Scientist: The target is a RidA family protein from Alphaproteobacteria: MAAYCRAVVEGDYIHVSGTVGADPETGEMPEDAGLQARNIFRIVKPVLEENGSGIDLVIRNRVFLTDIEHLQAVAEVLRENFADNPPANTTLLTGIPAPGAKVEIEITAKRRDA
The starting antibody Fv, numbered sequentially along each chain, is: VH: QVQLQQPGAELVQPGTSVRLSCKASGYTFTDYFMHWVKQRPGQGLEWIGEILPQYGLVNYNEKFKTKATLTVDKSSSTAYMQLSSLTSEDSAVYYCTRSEIFFPYFDYWGQGTLVTVSA VL: DIQMTQSPASLSASVGETVTITCRASGNILIILAWYQQKQGKSPQLLVYNAKKLADGVPSRFSGSESGTQYSLKINSLQPEDFGSYYCQHYKNLPYTFGSGTKLELK

Predicted structure:
Amino acid sequence: MAAYCRAVVEGDYIHVSGTVGADPETGEMPEDAGLQARNIFRIVKPVLEENGSGIDLVIRNRVFLTDIEHLQAVAEVLRENFADNPPANTTLLTGIPAPGAKVEIEITAKRRDA
Amino acid sequence: QVQLQQPGAELVQPGTSVRLSCKASGYTFTDYFMHWVKQRPGQGLEWIGEILPQYGLVNYNEKFKTKATLTVDKSSSTAYMQLSSLTSEDSAVYYCTRSEIFFPYFDYWGQGTLVTVSA
Amino acid sequence: DIQMTQSPASLSASVGETVTITCRASGNILIILAWYQQKQGKSPQLLVYNAKKLADGVPSRFSGSESGTQYSLKINSLQPEDFGSYYCQHYKNLPYTFGSGTKLELK
Repeated sequence: MAAYCRAVVEGDYIHVSGTVGADPETGEMPEDAGLQARNIFRIVKPVLEENGSGIDLVIRNRVFLTDIEHLQAVAEVLRENFADNPPANTTLLTGIPAPGAKVEIEITAKRRDA
Repeated sequence: QVQLQQPGAELVQPGTSVRLSCKASGYTFTDYFMHWVKQRPGQGLEWIGEILPQYGLVNYNEKFKTKATLTVDKSSSTAYMQLSSLTSEDSAVYYCTRSEIFFPYFDYWGQGTLVTVSA
Repeated sequence: DIQMTQSPASLSASVGETVTITCRASGNILIILAWYQQKQGKSPQLLVYNAKKLADGVPSRFSGSESGTQYSLKINSLQPEDFGSYYCQHYKNLPYTFGSGTKLELK
């Protein structure tokens, strides 16, 4: 199984587990932190959509970086995805257990009203 | 209440250096980028660079990379910009301004320091 | 580097008129753009971020919009306090750049 993320749906909210940026098709972790961030959104977006949500309904974002040098590349990816509806955001420097991971993102979203 | 305090003016001689200060209050100084912006009389705004105080991470506009040096003193919540080898082209108002990390639009601005390089 | 081409350079208008100021980006900035107002002798103040979102305390007579790489600031029913200079700024990637400014003067 290639990269994936787990989500828990509770009431009107979707809680997506912290997700790292291995290539969702190959499972390989790219060297570039920006590409890791793009892979995270490739993984998370379908999970949100399958659960009646979308990137436009993300309300909370937590970004974990292994080094501050990754900040600019990751921030550019977040701007591209969230400019229409910026979520609340927290960023931390921390270790990430997945080998080669430079960024991990944890997302909370609302479900779309029917 | 967020405030960024800058001295009003500096009169300096060509060929010298000057260090401009920006004292921050009303927010967690280390969690936001501090930016510096140049405005010459009758001209627009130029972004000089940014510093993230928690880590001393600095990004410069390449145009200013050899002119400006950005630093902070976390204990006094003060950002500094040193301008070196001053010429008349450096006479301008210099603003400090703050942004969030991921969306660096400038939400609070200092009053600006007028630097005059006398010939 | 992405350049912001701002127009017009100056604009005269009367209180109560509606005006529009534009900026064109030299590359795709994906609505990652802000507008600032600078009154004579004062520092700039944020009006709009992410192309269309009003900063706190900004009156609803200000609005931002986009079409492709062109971004507009519209000011409906000008008030005396709206006269001054206006600047756009992109922040998609480094370096951040401003438009050249538009001076809005009382006719």

Colleague: All structures and binding effects here are computed estimates, untested by experiment.

Scientist: What does heavy-chain L52D, in CDR-H2, do?

Colleague: The modelled interaction gets much weaker. Leu52 only grazes target Leu71, and aspartate grazes that residue and Ile68. A charge beside these hydrophobic side chains is probably costly. Heavy-chain Ile101 also loses its backbone hydrogen bond to target Arg79.

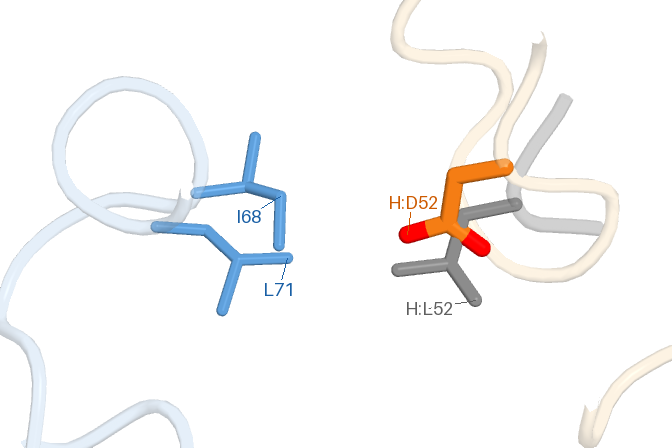
Heavy-chain L52D near target Ile68 and Leu71, with the old side chain gray, the new one orange and the target blue. Here and below, any dashes link polar atoms that lie close in one sampled model; some don't hold up in repeat predictions, and the text doesn't count them.

Scientist: What about heavy-chain F103I in CDR-H3, with light-chain L30A in CDR-L1 and K92R in CDR-L3?

Colleague: Together they are predicted to be harmful. Phe103 lies against target Arg79, Phe82, Ala83 and Pro86, whereas isoleucine keeps only Pro86. Ala30 gives up leucine's contact with target Glu80, though Arg92 forms a salt bridge there. Lost packing may outweigh that gain, but no substitution can be blamed individually.

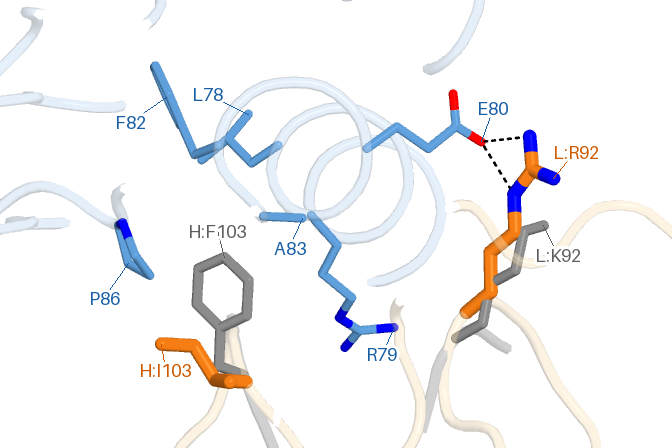
Heavy-chain F103I and light-chain K92R with target Arg79, Glu80, Phe82, Ala83 and Pro86.

Scientist: And heavy-chain L57F in CDR-H2, with light-chain I32R in CDR-L1 and N93S in CDR-L3?

Colleague: This variant weakens the modelled interaction. Phe57 adds target Leu71 to its Ile68 contact, Ser93 still meets target Glu76, and Arg32 adds hydrogen bonds to the backbone of target Arg79 and Phe82. However, heavy-chain Phe103 and light-chain Ile31 lose target Ala83. The individual effects can't be separated.

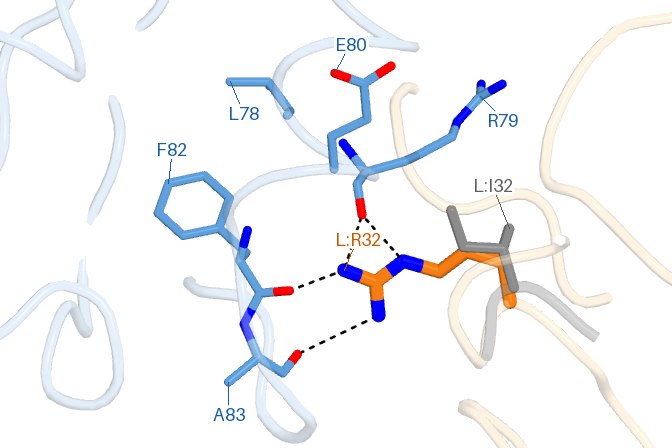
Light-chain I32R among target Arg79, Phe82 and Ala83.

Scientist: How does light-chain I32S fare alone?

Colleague: It is predicted to be harmful. Ile32 rests against target Arg79, which serine hardly reaches, and heavy-chain Phe103 loses target Phe82 and Ala83. Isoleucine's nonpolar bulk may support the packing around it.

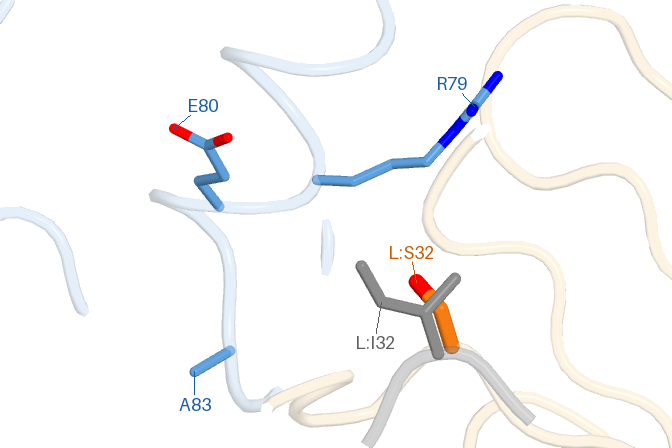
Light-chain I32S beside target Arg79, Glu80 and Ala83.

Scientist: What happens with heavy-chain Y55A, in CDR-H2?

Colleague: The modelled interaction becomes far weaker. Tyr55 covers target Ile68 on a helix and Leu93 on a strand. With alanine, the antibody cannot be placed reliably, which suggests that covering this hydrophobic patch anchors the complex.

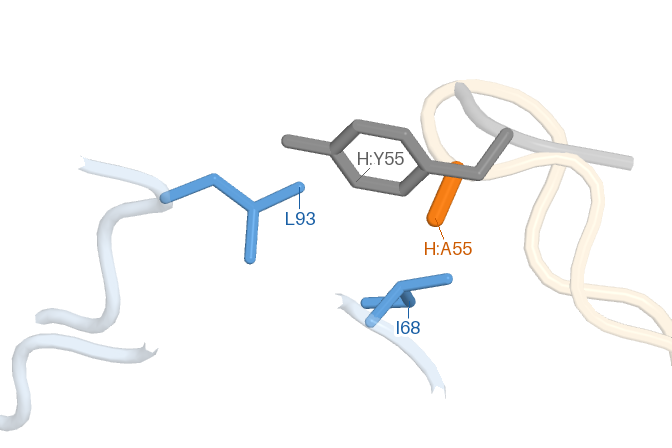
Heavy-chain Y55A laid onto the earlier design's pose, with target Ile68 and Leu93.

Scientist: Suppose heavy-chain Y55I comes with I101Y and F102N in CDR-H3?

Colleague: That is predicted to be very harmful. In the current lead, Ile101 touches target Leu71, and Phe102 nestles among target Leu71, Ala75, Leu78, Asn89 and Thr91. Changing both while removing the Tyr55 ring leaves no dependable binding geometry, so I can't apportion the damage.

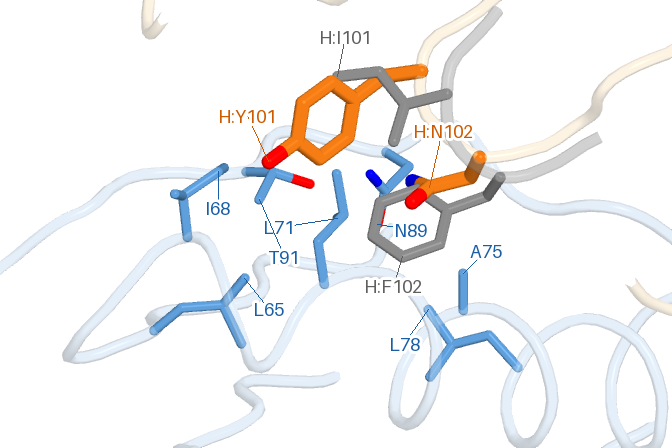
Heavy-chain F102N and I101Y laid onto the earlier design's pose, near target Leu71, Ala75, Leu78, Asn89 and Thr91.

Scientist: What does heavy-chain L52P do?

Colleague: It makes the modelled interaction weaker. Leucine's slight contact with target Leu71 disappears, as does the heavy-chain Ile101 hydrogen bond. Since Leu52 touches so little, its role may be to shape the loop, which proline could distort.

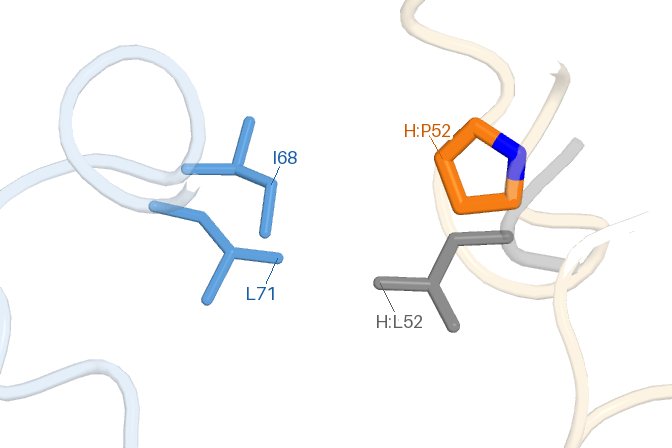
Heavy-chain L52P near target Ile68 and Leu71.

Scientist: And heavy-chain Y55W?

Colleague: The prediction is that it's harmless, with no clear gain, so tyrosine stays. Tryptophan covers the same target residues, Ile68 and Leu93. A broad aromatic face seems to matter more than the hydroxyl.

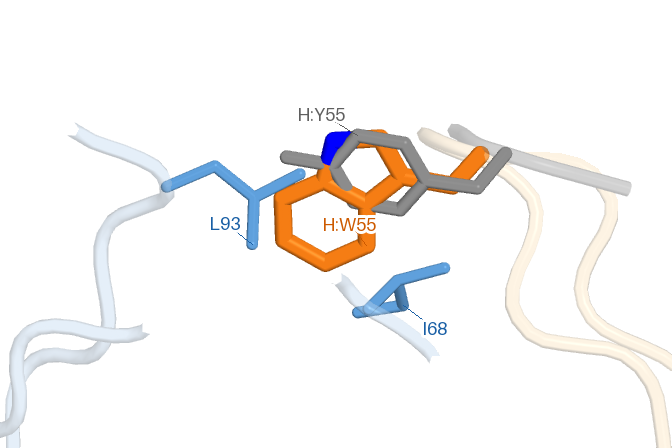
Heavy-chain Y55W against target Ile68 and Leu93.

Scientist: How about light-chain K92Y?

Colleague: The modelled interaction weakens. Tyrosine keeps the backbone hydrogen bond to target Arg79 and adds both packing and a hydrogen bond with Glu80. Those contacts don't explain the decline, though removing a positive charge near that glutamate might contribute.

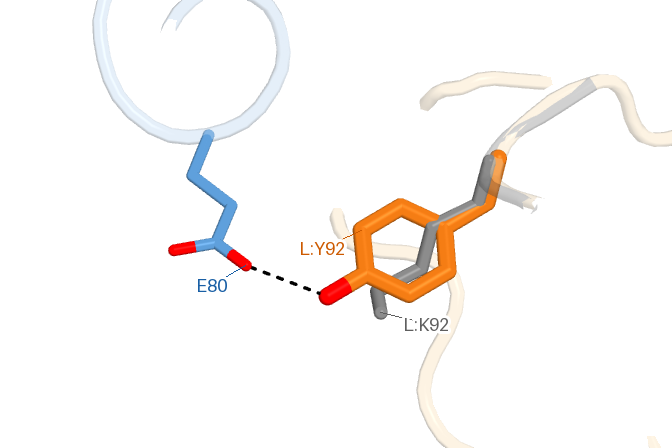
Light-chain K92Y beside target Glu80.

Scientist: What about its neighbour, light-chain Y91I?

Colleague: That substitution is predicted to be harmful. Tyr91 hydrogen-bonds to target Arg79 through its backbone, and isoleucine loses this bond. Heavy-chain Phe103 and light-chain Asn50 also lose packing against target Ala83. The tyrosine may hold the surrounding loops in position.

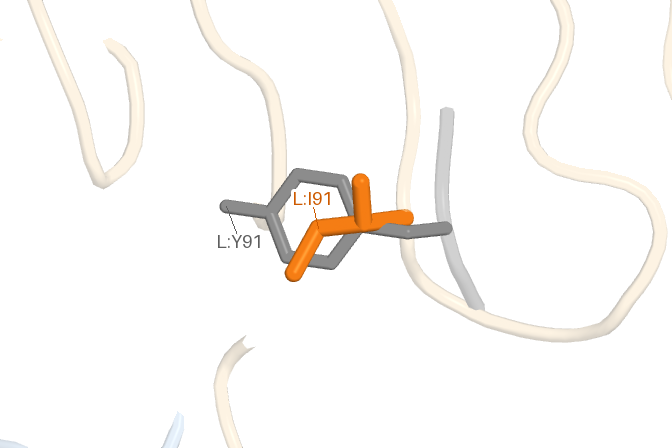
Light-chain Y91I, with no target residue close enough to be drawn.

Scientist: What comes of heavy-chain F102Q?

Colleague: The modelled interaction is about unchanged, and the current lead stands. Glutamine gives up contacts with target Leu71, Ala75 and Leu78, but keeps Asn89 and the backbone bond to Arg79, and hydrogen-bonds to Thr91. The site has both nonpolar and polar walls, so that bond may offset the lost packing.

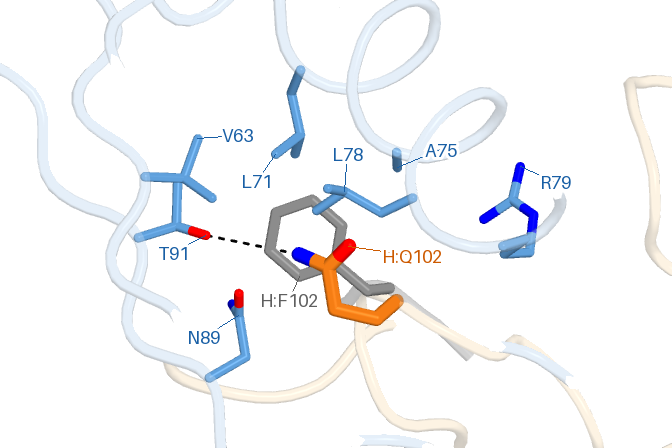
Heavy-chain F102Q among target Leu71, Ala75, Leu78, Arg79, Asn89 and Thr91.

Scientist: And heavy-chain L57Y?

Colleague: The modelled interaction gets stronger, making this the current lead. Leucine contacts only target Ile68, while tyrosine also reaches Leu71 and hydrogen-bonds to the backbone of Gln72. A ring with a polar tip plausibly suits this helix surface. The heavy-chain Ile101 bond to target Arg79 vanishes here too, so its loss alone is unlikely to explain the earlier declines.

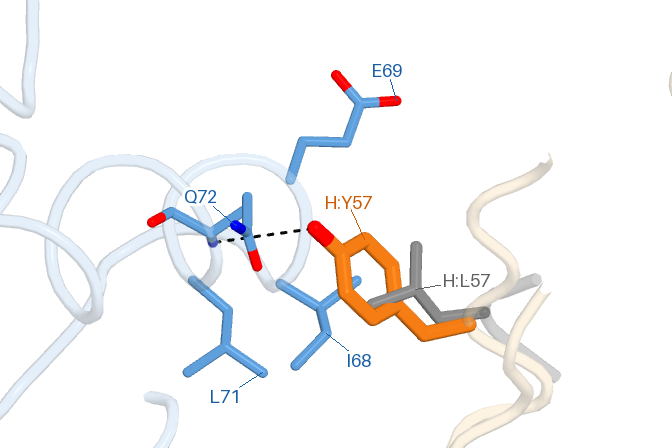
Heavy-chain L57Y against target Ile68, Glu69, Leu71 and Gln72.

Scientist: On that background, what does heavy-chain F102I do?

Colleague: It is predicted to be helpful and joins Tyr57 in the current lead. Isoleucine retains target Ala75, Leu78 and the backbone bond to Arg79, while dropping Leu71, Asn89 and Thr91. The contacts alone don't explain the gain, but a compact side chain may fit more comfortably. As glutamine suggested, the ring appears dispensable.

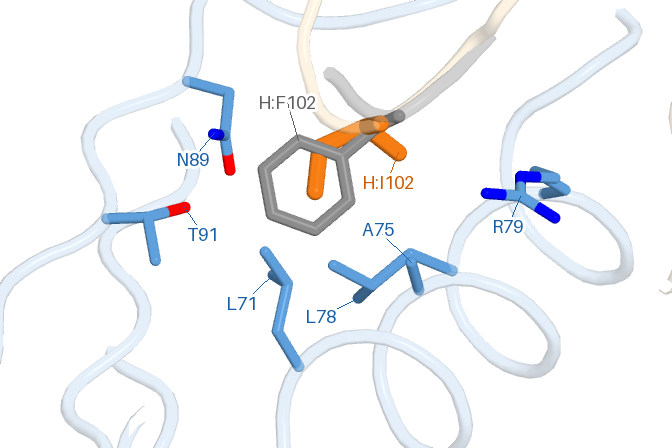
Heavy-chain F102I among target Leu71, Ala75, Leu78, Arg79, Asn89 and Thr91.

Scientist: How does light-chain L30F compare?

Colleague: It is predicted to be harmless but no improvement, so leucine remains. Both side chains lean on target Glu80, and the larger ring finds no additional partner.

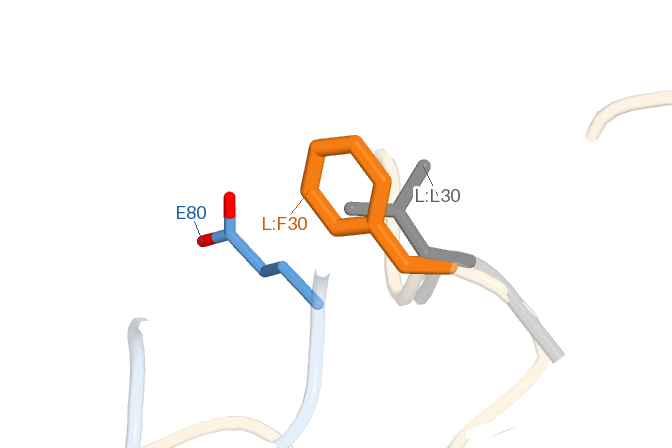
Light-chain L30F beside target Glu80.

Scientist: What if heavy-chain L52F is combined with light-chain Y91F and K92F?

Colleague: The modelled interaction weakens sharply. Phe52 only brushes target Leu71. Both light-chain positions lose their backbone bonds to target Arg79, and the salt bridge that Lys92 makes with target Glu80 in the current lead is gone. Heavy-chain Ile102 loses its Arg79 bond too, although Ile101 regains one. Disruption around that arginine is a likely cause, without a single identifiable culprit.

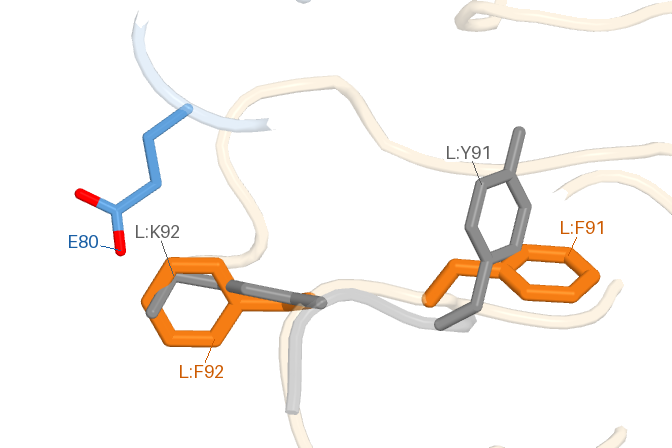
Light-chain K92F and Y91F with target Glu80.

Scientist: And heavy-chain G56D in CDR-H2 and F103W, with light-chain I31N in CDR-L1?

Colleague: This set strengthens the modelled interaction, and all three enter the current lead. Trp103 meets target Arg79, Phe82, Ala83 and Pro86, as phenylalanine did. Position 56 makes no stable contact either way, and Asn31 largely gives up isoleucine's contacts with target Ala83 and Asp84. Heavy-chain Ile101 shifts from target Leu71 to Thr91. The larger ring may fill its site better, but the credit belongs to the set.

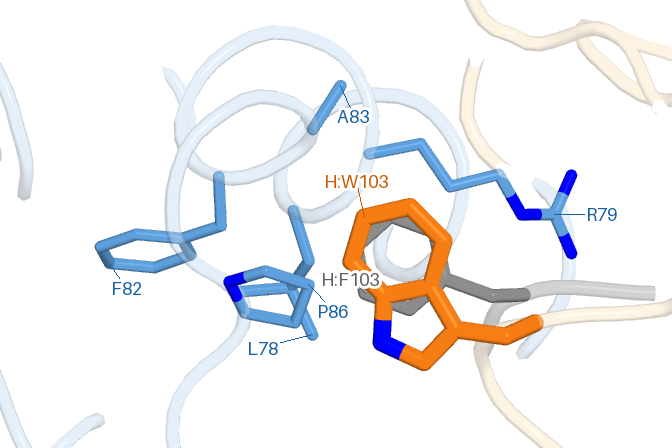
Heavy-chain F103W against target Arg79, Phe82, Ala83 and Pro86.

Scientist: What about light-chain K53I, in CDR-L2?

Colleague: The modelled interaction holds roughly steady, and lysine is kept. Isoleucine loses the packing and hydrogen bond with target Asp84 but still touches Pro86. Those Asp84 contacts apparently contribute little.

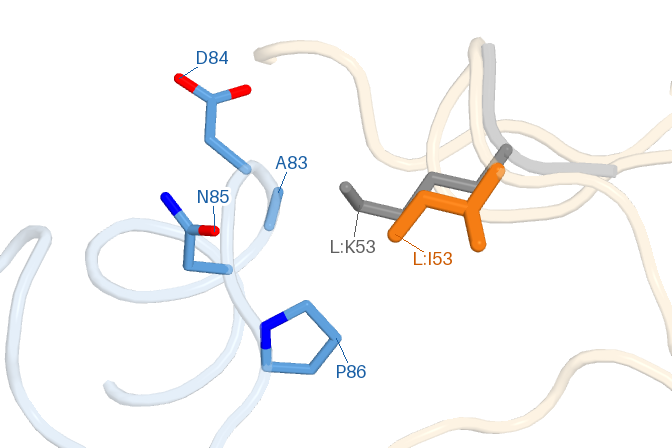
Light-chain K53I beside target Ala83, Asp84, Asn85 and Pro86.

Scientist: And heavy-chain F33D in CDR-H1 and I101G, with light-chain Y96R in CDR-L3?

Colleague: They are predicted to be severely harmful. In the current lead, Phe33 contacts target Leu71, Ile101 contacts Thr91, and Tyr96 skims Gln72 and Arg79. The variant has no trustworthy placement. Removing hydrophobic bulk and adding charges near Leu71 and Arg79 could each contribute.

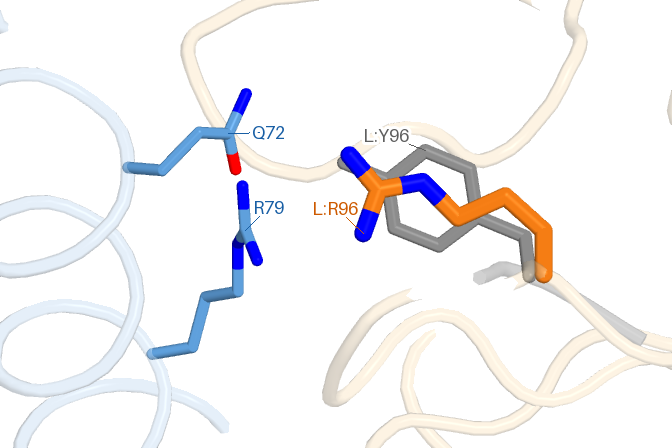
Light-chain Y96R laid onto the earlier design's pose, with target Gln72 and Arg79.

Scientist: Which design comes out best overall?

Colleague: The one carrying heavy-chain G56D, L57Y, F102I and F103W with light-chain I31N. Its modelled interaction is far stronger than the starting design's, and its interface is confidently predicted: VH: QVQLQQPGAELVQPGTSVRLSCKASGYTFTDYFMHWVKQRPGQGLEWIGEILPQYDYVNYNEKFKTKATLTVDKSSSTAYMQLSSLTSEDSAVYYCTRSEIIWPYFDYWGQGTLVTVSA VL: DIQMTQSPASLSASVGETVTITCRASGNILNILAWYQQKQGKSPQLLVYNAKKLADGVPSRFSGSESGTQYSLKINSLQPEDFGSYYCQHYKNLPYTFGSGTKLELK

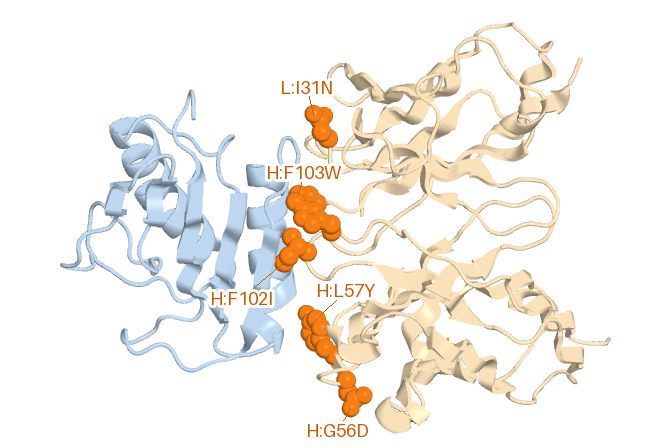
The final complex, with the target pale blue, the binder pale orange and side chains that differ from the start as orange spheres.

Scientist: So what does this target want from a binder?

Colleague: The predictions favor aromatic cover over target Ile68, Leu71 and Leu93, supplied by tyrosine or tryptophan at heavy-chain 55, tyrosine at 57 and the retained Phe33. In CDR-H3, they favor compact isoleucine at 102 against target Ala75 and Leu78, and a large aromatic at 103 against Arg79, Phe82, Ala83 and Pro86, although that position was never changed alone.

Target Arg79 is the hub, bonded by the backbones of heavy-chain 102 and light-chain 91 and 92. Around it, the predictions favor keeping light-chain Ile32 and Tyr91, with Lys92 pairing with target Glu80. Light-chain 30 and 53 look more tolerant.

They argue against shrinking heavy-chain 55 or light-chain 32, putting aspartate or proline at heavy-chain 52, and placing an aromatic at light-chain 92, even where it adds contacts.